# Reading a minibinder interface on a Streptomyces methyltransferase-domain protein

The most distinctive residue of this site is a phenylalanine near the target's C terminus, on a short loop between arginine-bearing strands. The site also includes several other loops and a helical N-terminal stretch rich in leucine and alanine. The target is a Streptomyces protein containing a protein arginine N-methyltransferase domain, and the sequence here may be just one domain of it.

Target sequence: MPTNGSPYRLGAALLESLAQEMSALAEQASALLRTPPESLSLDADISTQIVRRNVPRWHFAMLNDTERNEALVAALERGIPAGATVLDIGSGSGLLAMAAARAGASRVFTCEMNPLLAEVARNVVDAHGLTDVITVISKPSTALDAGRDLGGPVDVLVSEIVDCGLIGEGLLPSVRHAREHLLAPDGIMLPSAARLYGKLVNSEAVLKLNQVTTVSGFDVSLMNTLATRSHFPVRLDTWPHRFLSEAAPVLGFDLARDALEPGERSLEFLATADGEAQALVVWFELDMGNGIVLSNPLDNPRSHWMPGWVPLEKPVLTKAGETASLRLRWSDFTLRVSL

Starting 94-residue minibinder: GKVDIEELENLFKELQNMDAGEVVSFLKLQVEFLEKMADAFREMLVSDESKEDIKKVVKLAYKYRRFNAQVNSEDYYDDLEGDGFDEFFDEIFG

The two are predicted to dock like this:
């Protein structure tokens, strides 16, 4: 009989969990194959269930983020030369592609992998009479061939593909690929630079969303094997919290020139209070050119982006007036912070 | 072993390069890949696959999660690439 608490049982449990996940995803895709198109348009209950499973609700919050949309549209109007060809790799609804066309682009290619969003985007483009300018491509940008898919390298790359931690939606591999294979020499990048800032923070409430120790006298800390190890979004203003440092730079890229590869660097935070830091809270800034910066700052509750919570691998004690030194390691998609 | 990892890797590569605008063909390939991945994990529960081969298939499932988030226009924050994945795998599989 297997012994209670054997660490090797977690491996078998992971394999079983992945089997169940893959089976569930297969059934979800199979259900789409079995759903006639007329049923989607005629039965509101079926359509609602399919949309809920396949289109996250945050798309609506994003599209209704007036400050975001105005900044992006202004950046495209000021930054896209008349007659330019444009690749937009953050498609969604087609909003940015239409803004690029209105700015005077001669051709716009926009990537959207989600079949429901892509079809809606095509219909929105068609309703605006823009099908001779805008092409919706249902491939990831990293699978595009400039000649075959775009008719040659494009003049402008639009890459608003950022999450609460900047890199979690694949900014680095997507821009790296597009810059090398899809963008013309001297092509324009919007954004041209990206920066992540952070503060050291204590919040037992937020920590408990991802950590546990003792519950009703039982040590259940083995649950932390299943804790999220990279950044995740938290609407911080809804939880008790205490900042322990000034803001400091965490990560930054010149998107046109930097290697955009995984790496590591030292972080230094000037502590403003004594305490136990459990995480970085992070936010980004995108340089959209022409004096326009797109950001999810901590003090703007109207932004649809939430701040990012980056768990520290171990808590760090701070002393007011002293510098806390940490190490950031990042992959193509993840942030890890430790001593 | 009984799990054909090269087949799984080739199916995923084909899926990544397919035009998702060919919706029926894309969904059919997606179902084939996912069913074969599920079968692979079930087989690894009862077979003597090496730890390194198990790691390859688990990593492929995590790469698929990222790809699937793009298809569904979801943010996916529990992506354990690089050092984070290796540390997680070693912790789970000892």
């Amino acid at each position: 009989m297997p012994t209670n608490g054997s660490p090797y049982r977690l491996g078998a449990a992971l394999l079983e969990s992945l089997a169940q996940e893959m089976s569930a995803l297969a059934e979800q895709a199979s259900a789409l194959l079995r759903t006639p198109p007329e049923s989607l348009s005629l039965d509101a209950d079926i359509s609602t269930q399919i949309v809920r499973r396949n289109v996250p609700r945050w798309h609506f919050a994003m599209l209704n983020d007036t400050e975001r949309n105005e900044a992006l549209v202004a950046a495209l109007e000021r930054g896209i030369p008349a007659g330019a060809t444009v690749l937009d790799i953050g498609s969604g609804s087609g909003l940015l592609a239409m803004a690029a066309a209105r700015a005077g682009a001669s051709r716009v290619f926009t990537c959207e992998m989600n079949p429901l969003l892509a079809e809606v985007a095509r219909n929105v483009v068609d309703a605006h009479g823009l099908t001779d300018v805008i092409t919706v491509i249902s491939k990831p940008s990293t699978a595009l061939d400039a000649g075959r898919d775009l008719g040659g390298p494009v003049d402008v790359l639009v890459s608003e593909i950022v999450d609460c931690g900047l890199i979690g939606e694949g900014l680095l591999p997507s821009v790296r690929h597009a810059r090398e294979h899809l963008l013309a020499p001297d092509g324009i990048m919007l954004p041209s630079a990206a920066r992540l800032y952070g503060k050291l923070v204590n919040s037992e409430a937020v920590l408990k969303l991802n950590q546990v120790t003792t519950v009703s006298g039982f040590d259940v800390s083995l649950m932390n094997t299943l804790a999220t190890r990279s950044h995740f979004p938290v609407r911080l203003d809804t939880w008790p919290h205490r900042f322990l440092s000034e803001a400091a730079p965490v990560l930054g890229f010149d998107l046109a020139r930097d290697a955009l590869e995984p790496g590591e660097r030292s972080l230094e935070f000037l502590a403003t209070a004594d305490g136990e830091a459990q995480a970085l809270v992070v936010w980004f800034e995108l340089d959209m050119g022409n004096g326009i910066v797109l950001s999810n700052p901590l003090d703007n509750p109207r932004s649809h982006w939430m701040p990012g919570w980056v768990p520290l691998e171990k808590p760090v004690l701070t002393k007011a007036g002293e510098t806390a030194s940490l190490r950031l390691r990042w992959s193509d998609f993840t942030l890890r912070v430790s001593l | 072993g009984k799990v054909d990892i090269e087949e799984l890797e080739n199916l995923f590569k084909e899926l990544q390069n397919m035009d998702a605008g060919e919706v029926v063909s894309f969904l059919k390939l997606q179902v084939e890949f996912l069913e074969k991945m599920a079968d692979a994990f079930r087989e690894m529960l009862v077979s003597d696959e090496s730890k390194e081969d198990i790691k390859k298939v688990v990593k492929l499932a995590y790469k698929y999660r990222r790809f699937n988030a793009q298809v569904n226009s979801e943010d996916y924050y529990d992506d354990l690439e690089g050092d984070g994945f290796d540390e997680f795998f070693d912790e789970i599989f000892g």

All structures and binding verdicts here come from computation, with no experimental measurement behind them. Each variant is compared with the template, meaning the best design up to that point, and every replacement is in the binder.

## The target's C-terminal strands

G84F, in binder helix 4, is predicted to be advantageous. Glycine only grazes target R229 and R336, whereas phenylalanine lies against target R329, W330, S331, T334 and R336. A few contacts disappear elsewhere, including the backbone hydrogen bond from binder V71 to target N114. The ring probably compensates by covering surface that glycine leaves bare, since arginine's long side chain offers a good resting place for an aromatic. F84 enters the template.

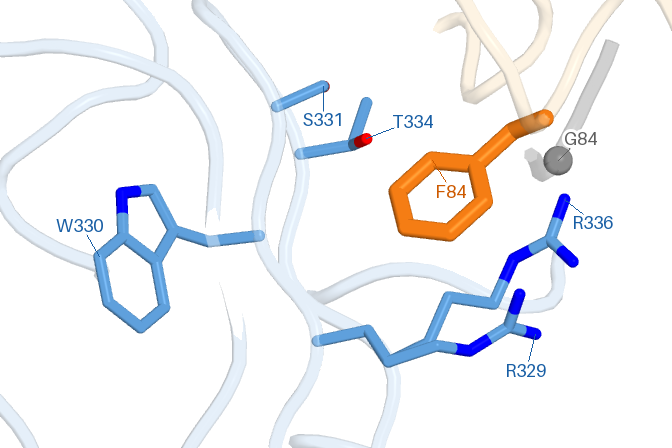
G84F beside target R329, W330, S331, T334 and R336, with the old side chain gray, the new one orange and target residues blue. Each close-up shows one of several predicted models, with close polar atoms joined by dashes; only those that persist from model to model count as bonds in the text.

## Binder helices 2 and 3

L34Q in helix 2 and Q70K in helix 3 together give a predicted gain. Q34 gives up leucine's contact with target M22, keeps target L25 and A26, and hydrogen-bonds to the A26 backbone. Q70 only brushes target M113 and N114, while K70 rests on M113 and donates a hydrogen bond to the target's E169 backbone. Neither replacement can be credited separately, and both are carried forward.

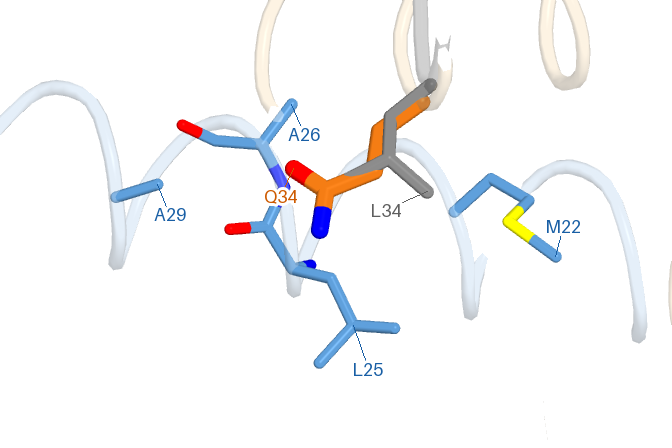
L34Q with target M22, L25, A26 and A29.

K70N, at the same helix 3 position, is inferior by the score. Asparagine still meets target M113 but misses the E169 backbone, and binder R65 loses its packing against target E21. A short amide may suit the methionine surface poorly, though the contacts do not establish a cause. The template keeps K70.

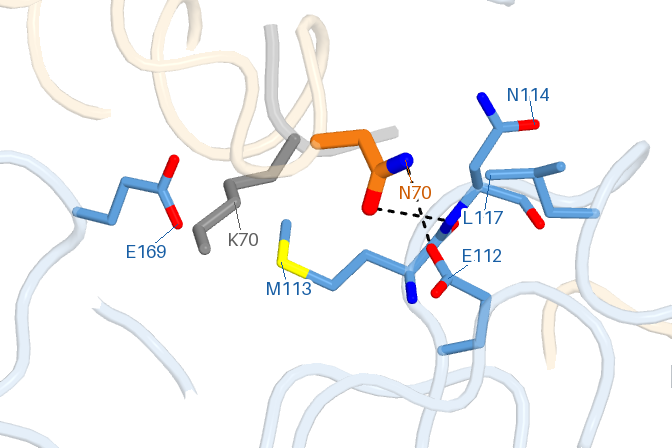
K70N with target E112, M113, N114, L117 and E169.

With R65Q, also in helix 3, the predicted loss is large. Arginine both lies along target E21 and forms a salt bridge with it, while glutamine offers only a hydrogen bond. This suggests that the glutamate needs a long, positively charged partner, and R65 stays.

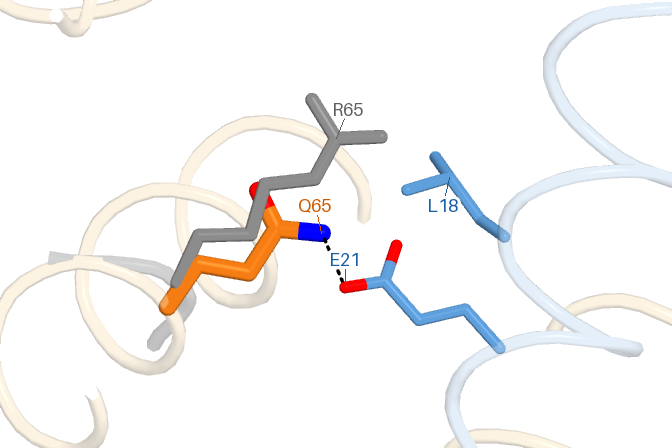
R65Q with target L18 and E21.

## The binder's long loop and helix 4

Combining Y77V, in the loop after helix 3, with E87D in helix 4 is predicted to be damaging. Tyrosine sits against target F232 and P233, but valine finds no lasting partner. Aspartate, one methylene shorter than glutamate, reduces the salt bridge with target R329 to a glancing contact. Both side chains appear to fall short, so the blame cannot be divided, and neither is kept.

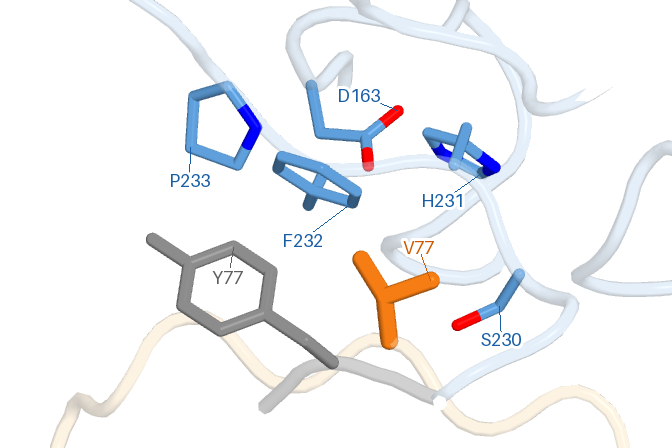
Y77V with target D163, S230, H231, F232 and P233.

The helix 4 variant F84Y comes out inferior by the score. Phenylalanine spans target R329, W330, S331, T334 and R336, but tyrosine retains only R336. The added hydroxyl plausibly keeps the ring from settling into the same spot, so the template holds on to phenylalanine.

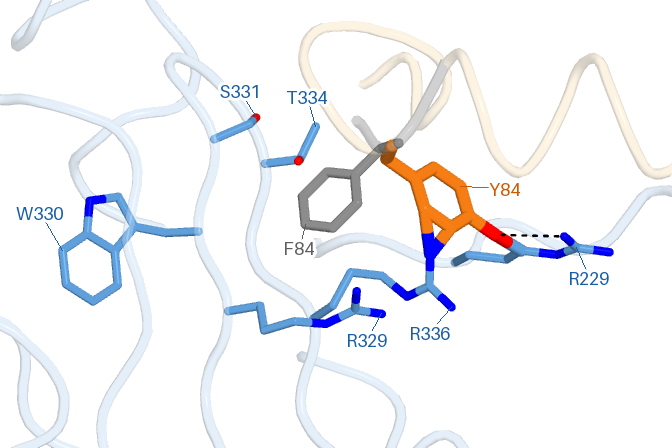
F84Y with target R229, R329, W330, S331, T334 and R336.

## The central helices and the turn beyond them

V31I and M44F, both in binder helix 2, bring a large predicted loss. Locally little looks amiss: I31 adds target S30 to valine's contact with A29, and F44 meets target L15 as methionine does. However, the pose shifts, binder L27 leaves target L33, and binder A20 loses its backbone hydrogen bond with target S138. Extra bulk at either position may displace the helix. Both replacements are dropped.

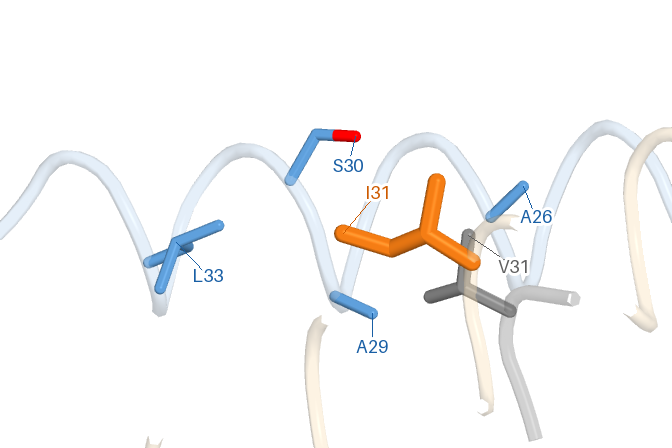
V31I with target A26, A29, S30 and L33.

K70A in helix 3 is predicted to be tolerated, scoring about level with the template. Alanine touches target M113 but cannot hydrogen-bond to the E169 backbone. That bond therefore looks dispensable, and its absence alone is unlikely to explain the K70N result. Nonpolar contact with M113, which lysine's stem and alanine's methyl both supply, may matter more. The template is unchanged.

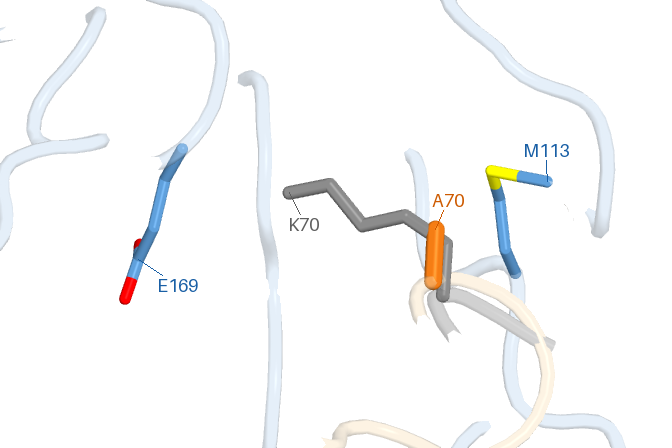
K70A with target M113 and E169.

For S73D, in the loop just past helix 3, the prediction is a loss. Serine nestles against target P56 and H59 and hydrogen-bonds to target N114, whereas aspartate merely skims P56. A larger, charged group probably fits badly here, especially with target E112 and E169 nearby. Serine remains.

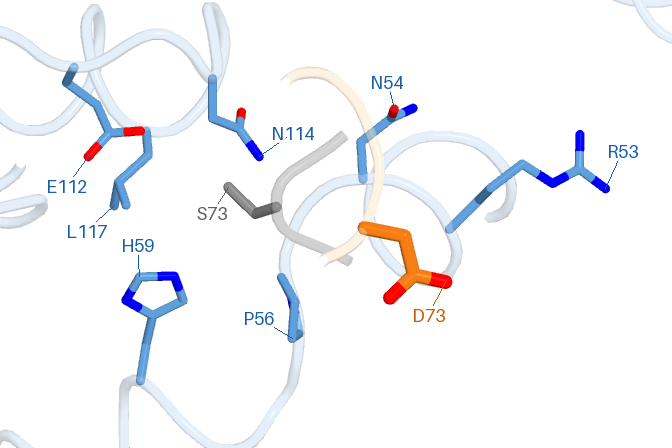
S73D with target R53, N54, P56, H59, E112, N114 and L117.

R66M in helix 3 is far inferior by the score. Both side chains lie against target F333, but only arginine hydrogen-bonds to the backbone of target G168. Methionine also lacks the positive charge that can interact favorably with an aromatic face. Hydrophobic contact alone seems insufficient, and R66 is retained.

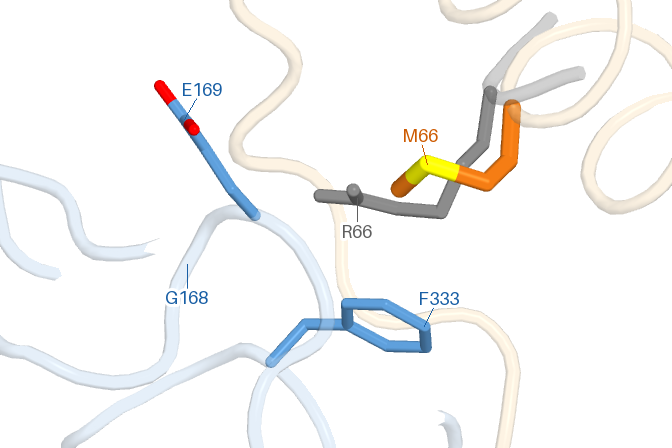
R66M with target G168, E169 and F333.

## The binder's N-terminal segment

A20D, in the loop before helix 2, is predicted to be damaging. Alanine makes a backbone-to-backbone hydrogen bond with target S138. Aspartate instead packs against S138, hydrogen-bonds to its backbone and forms a salt bridge with target R122, while binder D19 loses touch with S138. These contacts do not account for the loss, a reminder that a new salt bridge need not pay off. A20 stays.

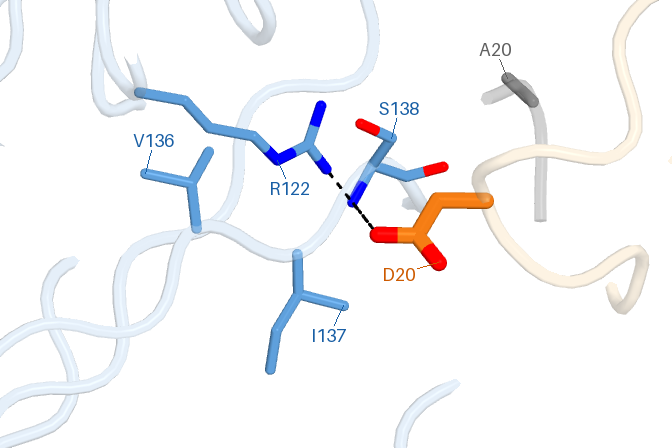
A20D with target R122, V136, I137 and S138, the old binder laid onto the new pose.

Q16M in helix 1 makes no appreciable difference to the score. Glutamine only skirts target P140 and A143, and methionine does the same while also brushing target T142. The position seems too peripheral for added hydrophobicity to count, and the replacement is not adopted.

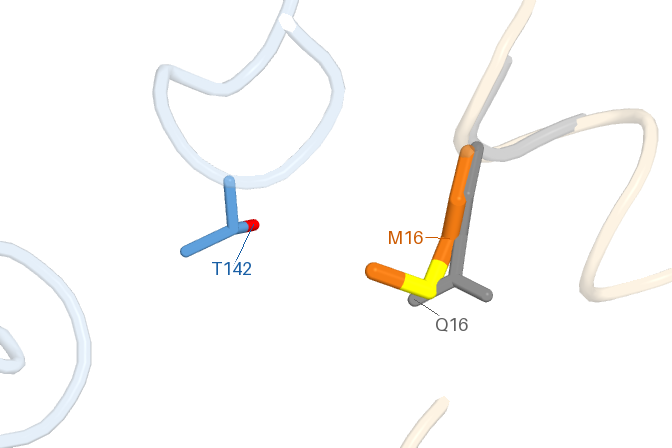
Q16M with target T142.

## The target's loops and N-terminal helices

E81D, in the binder's long loop, is superior by the score. Both acids hydrogen-bond to target S331 and the D332 backbone, and both lie against target F333. Aspartate gives up the bond to the F333 backbone and the packing on D332, but adds a hydrogen bond to target T334. The shorter side chain may position its carboxylate better for the serine and threonine, although the like charge of D332 remains close. D81 joins the template.

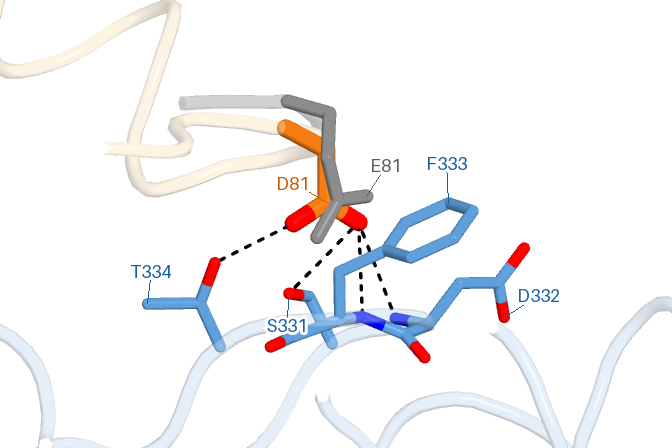
E81D with target S331, D332, F333 and T334.

Q34E in helix 2 is predicted to be tolerated, with essentially no change. Like glutamine, glutamate rests on target L25 and A26 and is modelled with a hydrogen bond to the A26 backbone. The two are nearly the same shape, so charge seems to matter little between them. The template keeps Q34.

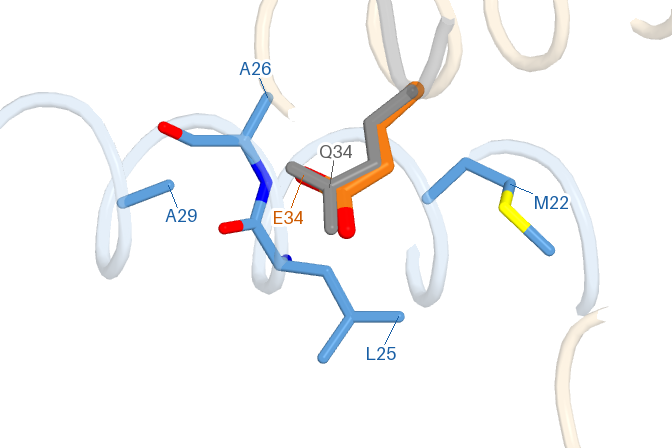
Q34E with target M22, L25, A26 and A29.

A large predicted loss follows Y77W in the long loop. Tyrosine contacts both target F232 and P233, while tryptophan keeps only P233. Binder V31 and A38 also lose contacts with target S30 and M22, respectively. Given that valine finds no steady partner here, this patch may call for a ring of about tyrosine's size. Y77 is kept.

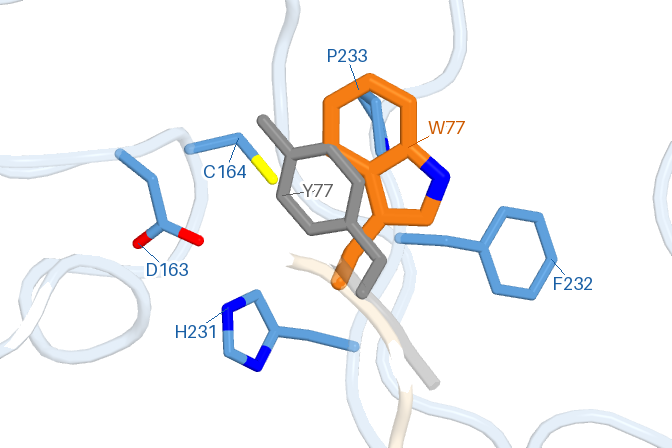
Y77W with target D163, C164, H231, F232 and P233.

L80R, in the same loop, is inferior by the score. Leucine lightly touches target T334 and R336, and arginine turns toward target T225, L226 and A227 without engaging them firmly. Next door, binder D81 loses its hydrogen bonds to target S331 and the D332 backbone. The cost may therefore be indirect, through a disturbed loop, and leucine stays.

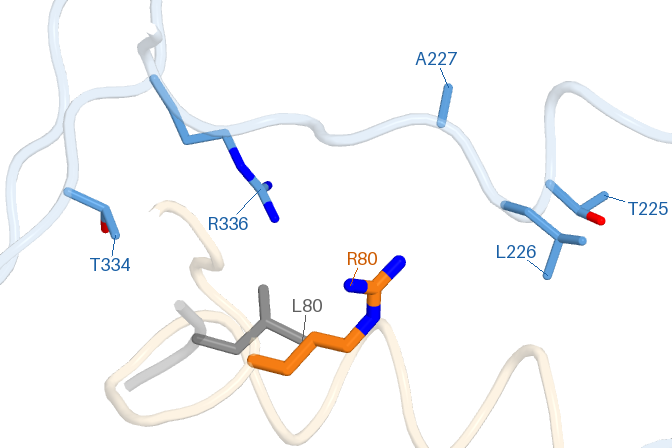
L80R with target T225, L226, A227, T334 and R336.

Pairing Q34Y in helix 2 with R65E in helix 3 is predicted to be severely damaging. The variant cannot be placed reliably on the target, so there are no new contacts to interpret. In the template, Q34 sits against target L25 and A26, and R65 pairs with target E21. A glutamate facing E21 should be repelled, which fits the R65Q result, but tyrosine's bulk could also contribute. Neither replacement is taken up.

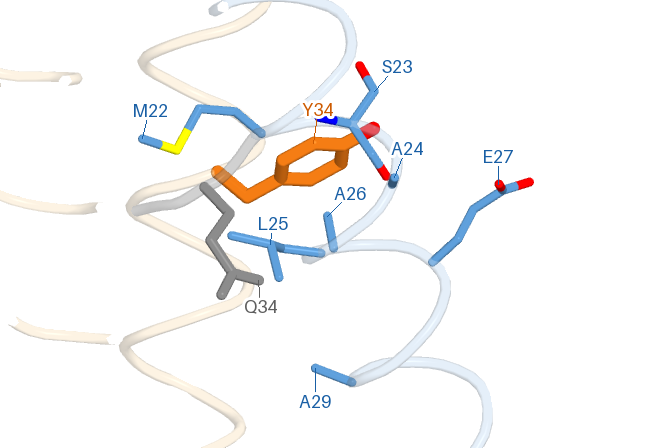
Q34Y with target M22, S23, A24, L25, A26, E27 and A29, the variant laid onto the earlier design's pose.

## The whole interface

The best design carries L34Q, Q70K, E81D and G84F. It is far superior to the starting design by the score, and its interface is predicted with confidence.

Its sequence: GKVDIEELENLFKELQNMDAGEVVSFLKLQVEFQEKMADAFREMLVSDESKEDIKKVVKLAYKYRRFNAKVNSEDYYDDLDGDFFDEFFDEIFG

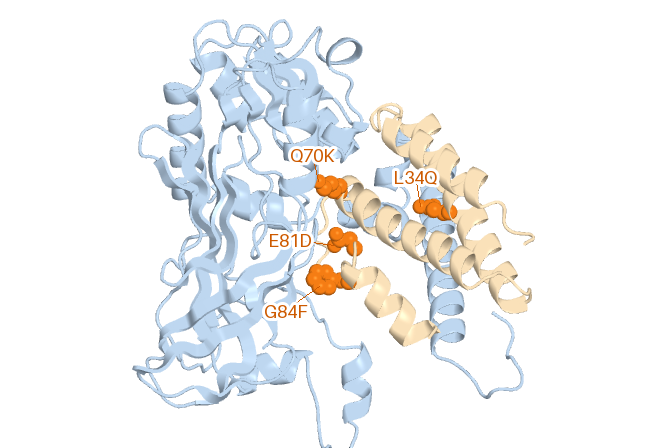
The final complex, with the target pale blue, the binder pale orange and side chains that differ from the start as orange spheres.

Along the target's N-terminal helices, the models show a mostly nonpolar binder face. Binder L27, V31, M37, F41, M44, L45, V58, F88, I92 and F93 cover a stretch from target L10 to L33, though most of these positions are not varied here. Within that face, the predictions favor arginine at binder position 65 opposite target E21 and accept glutamine or glutamate at 34.

Around the target's C-terminal strands and loop, the predictions favor phenylalanine at binder 84, a short acid at 81 for target S331 and T334, and arginine at 66 against target F333. Binder E87 and E91 supply salt bridges to target R329 and R229. Elsewhere the predictions favor tyrosine at binder 77 for target F232 and P233, small serine at 73, and lysine or alanine at 70 against target M113.

The predictions weigh most heavily against removing the positive charge at binder 65 or 66, placing tryptophan at 77, and enlarging 31 and 44 together. They also disfavor aspartate at 20 or 73, asparagine at 70, arginine at 80, tyrosine at 84, and shortening 77 and 87 together.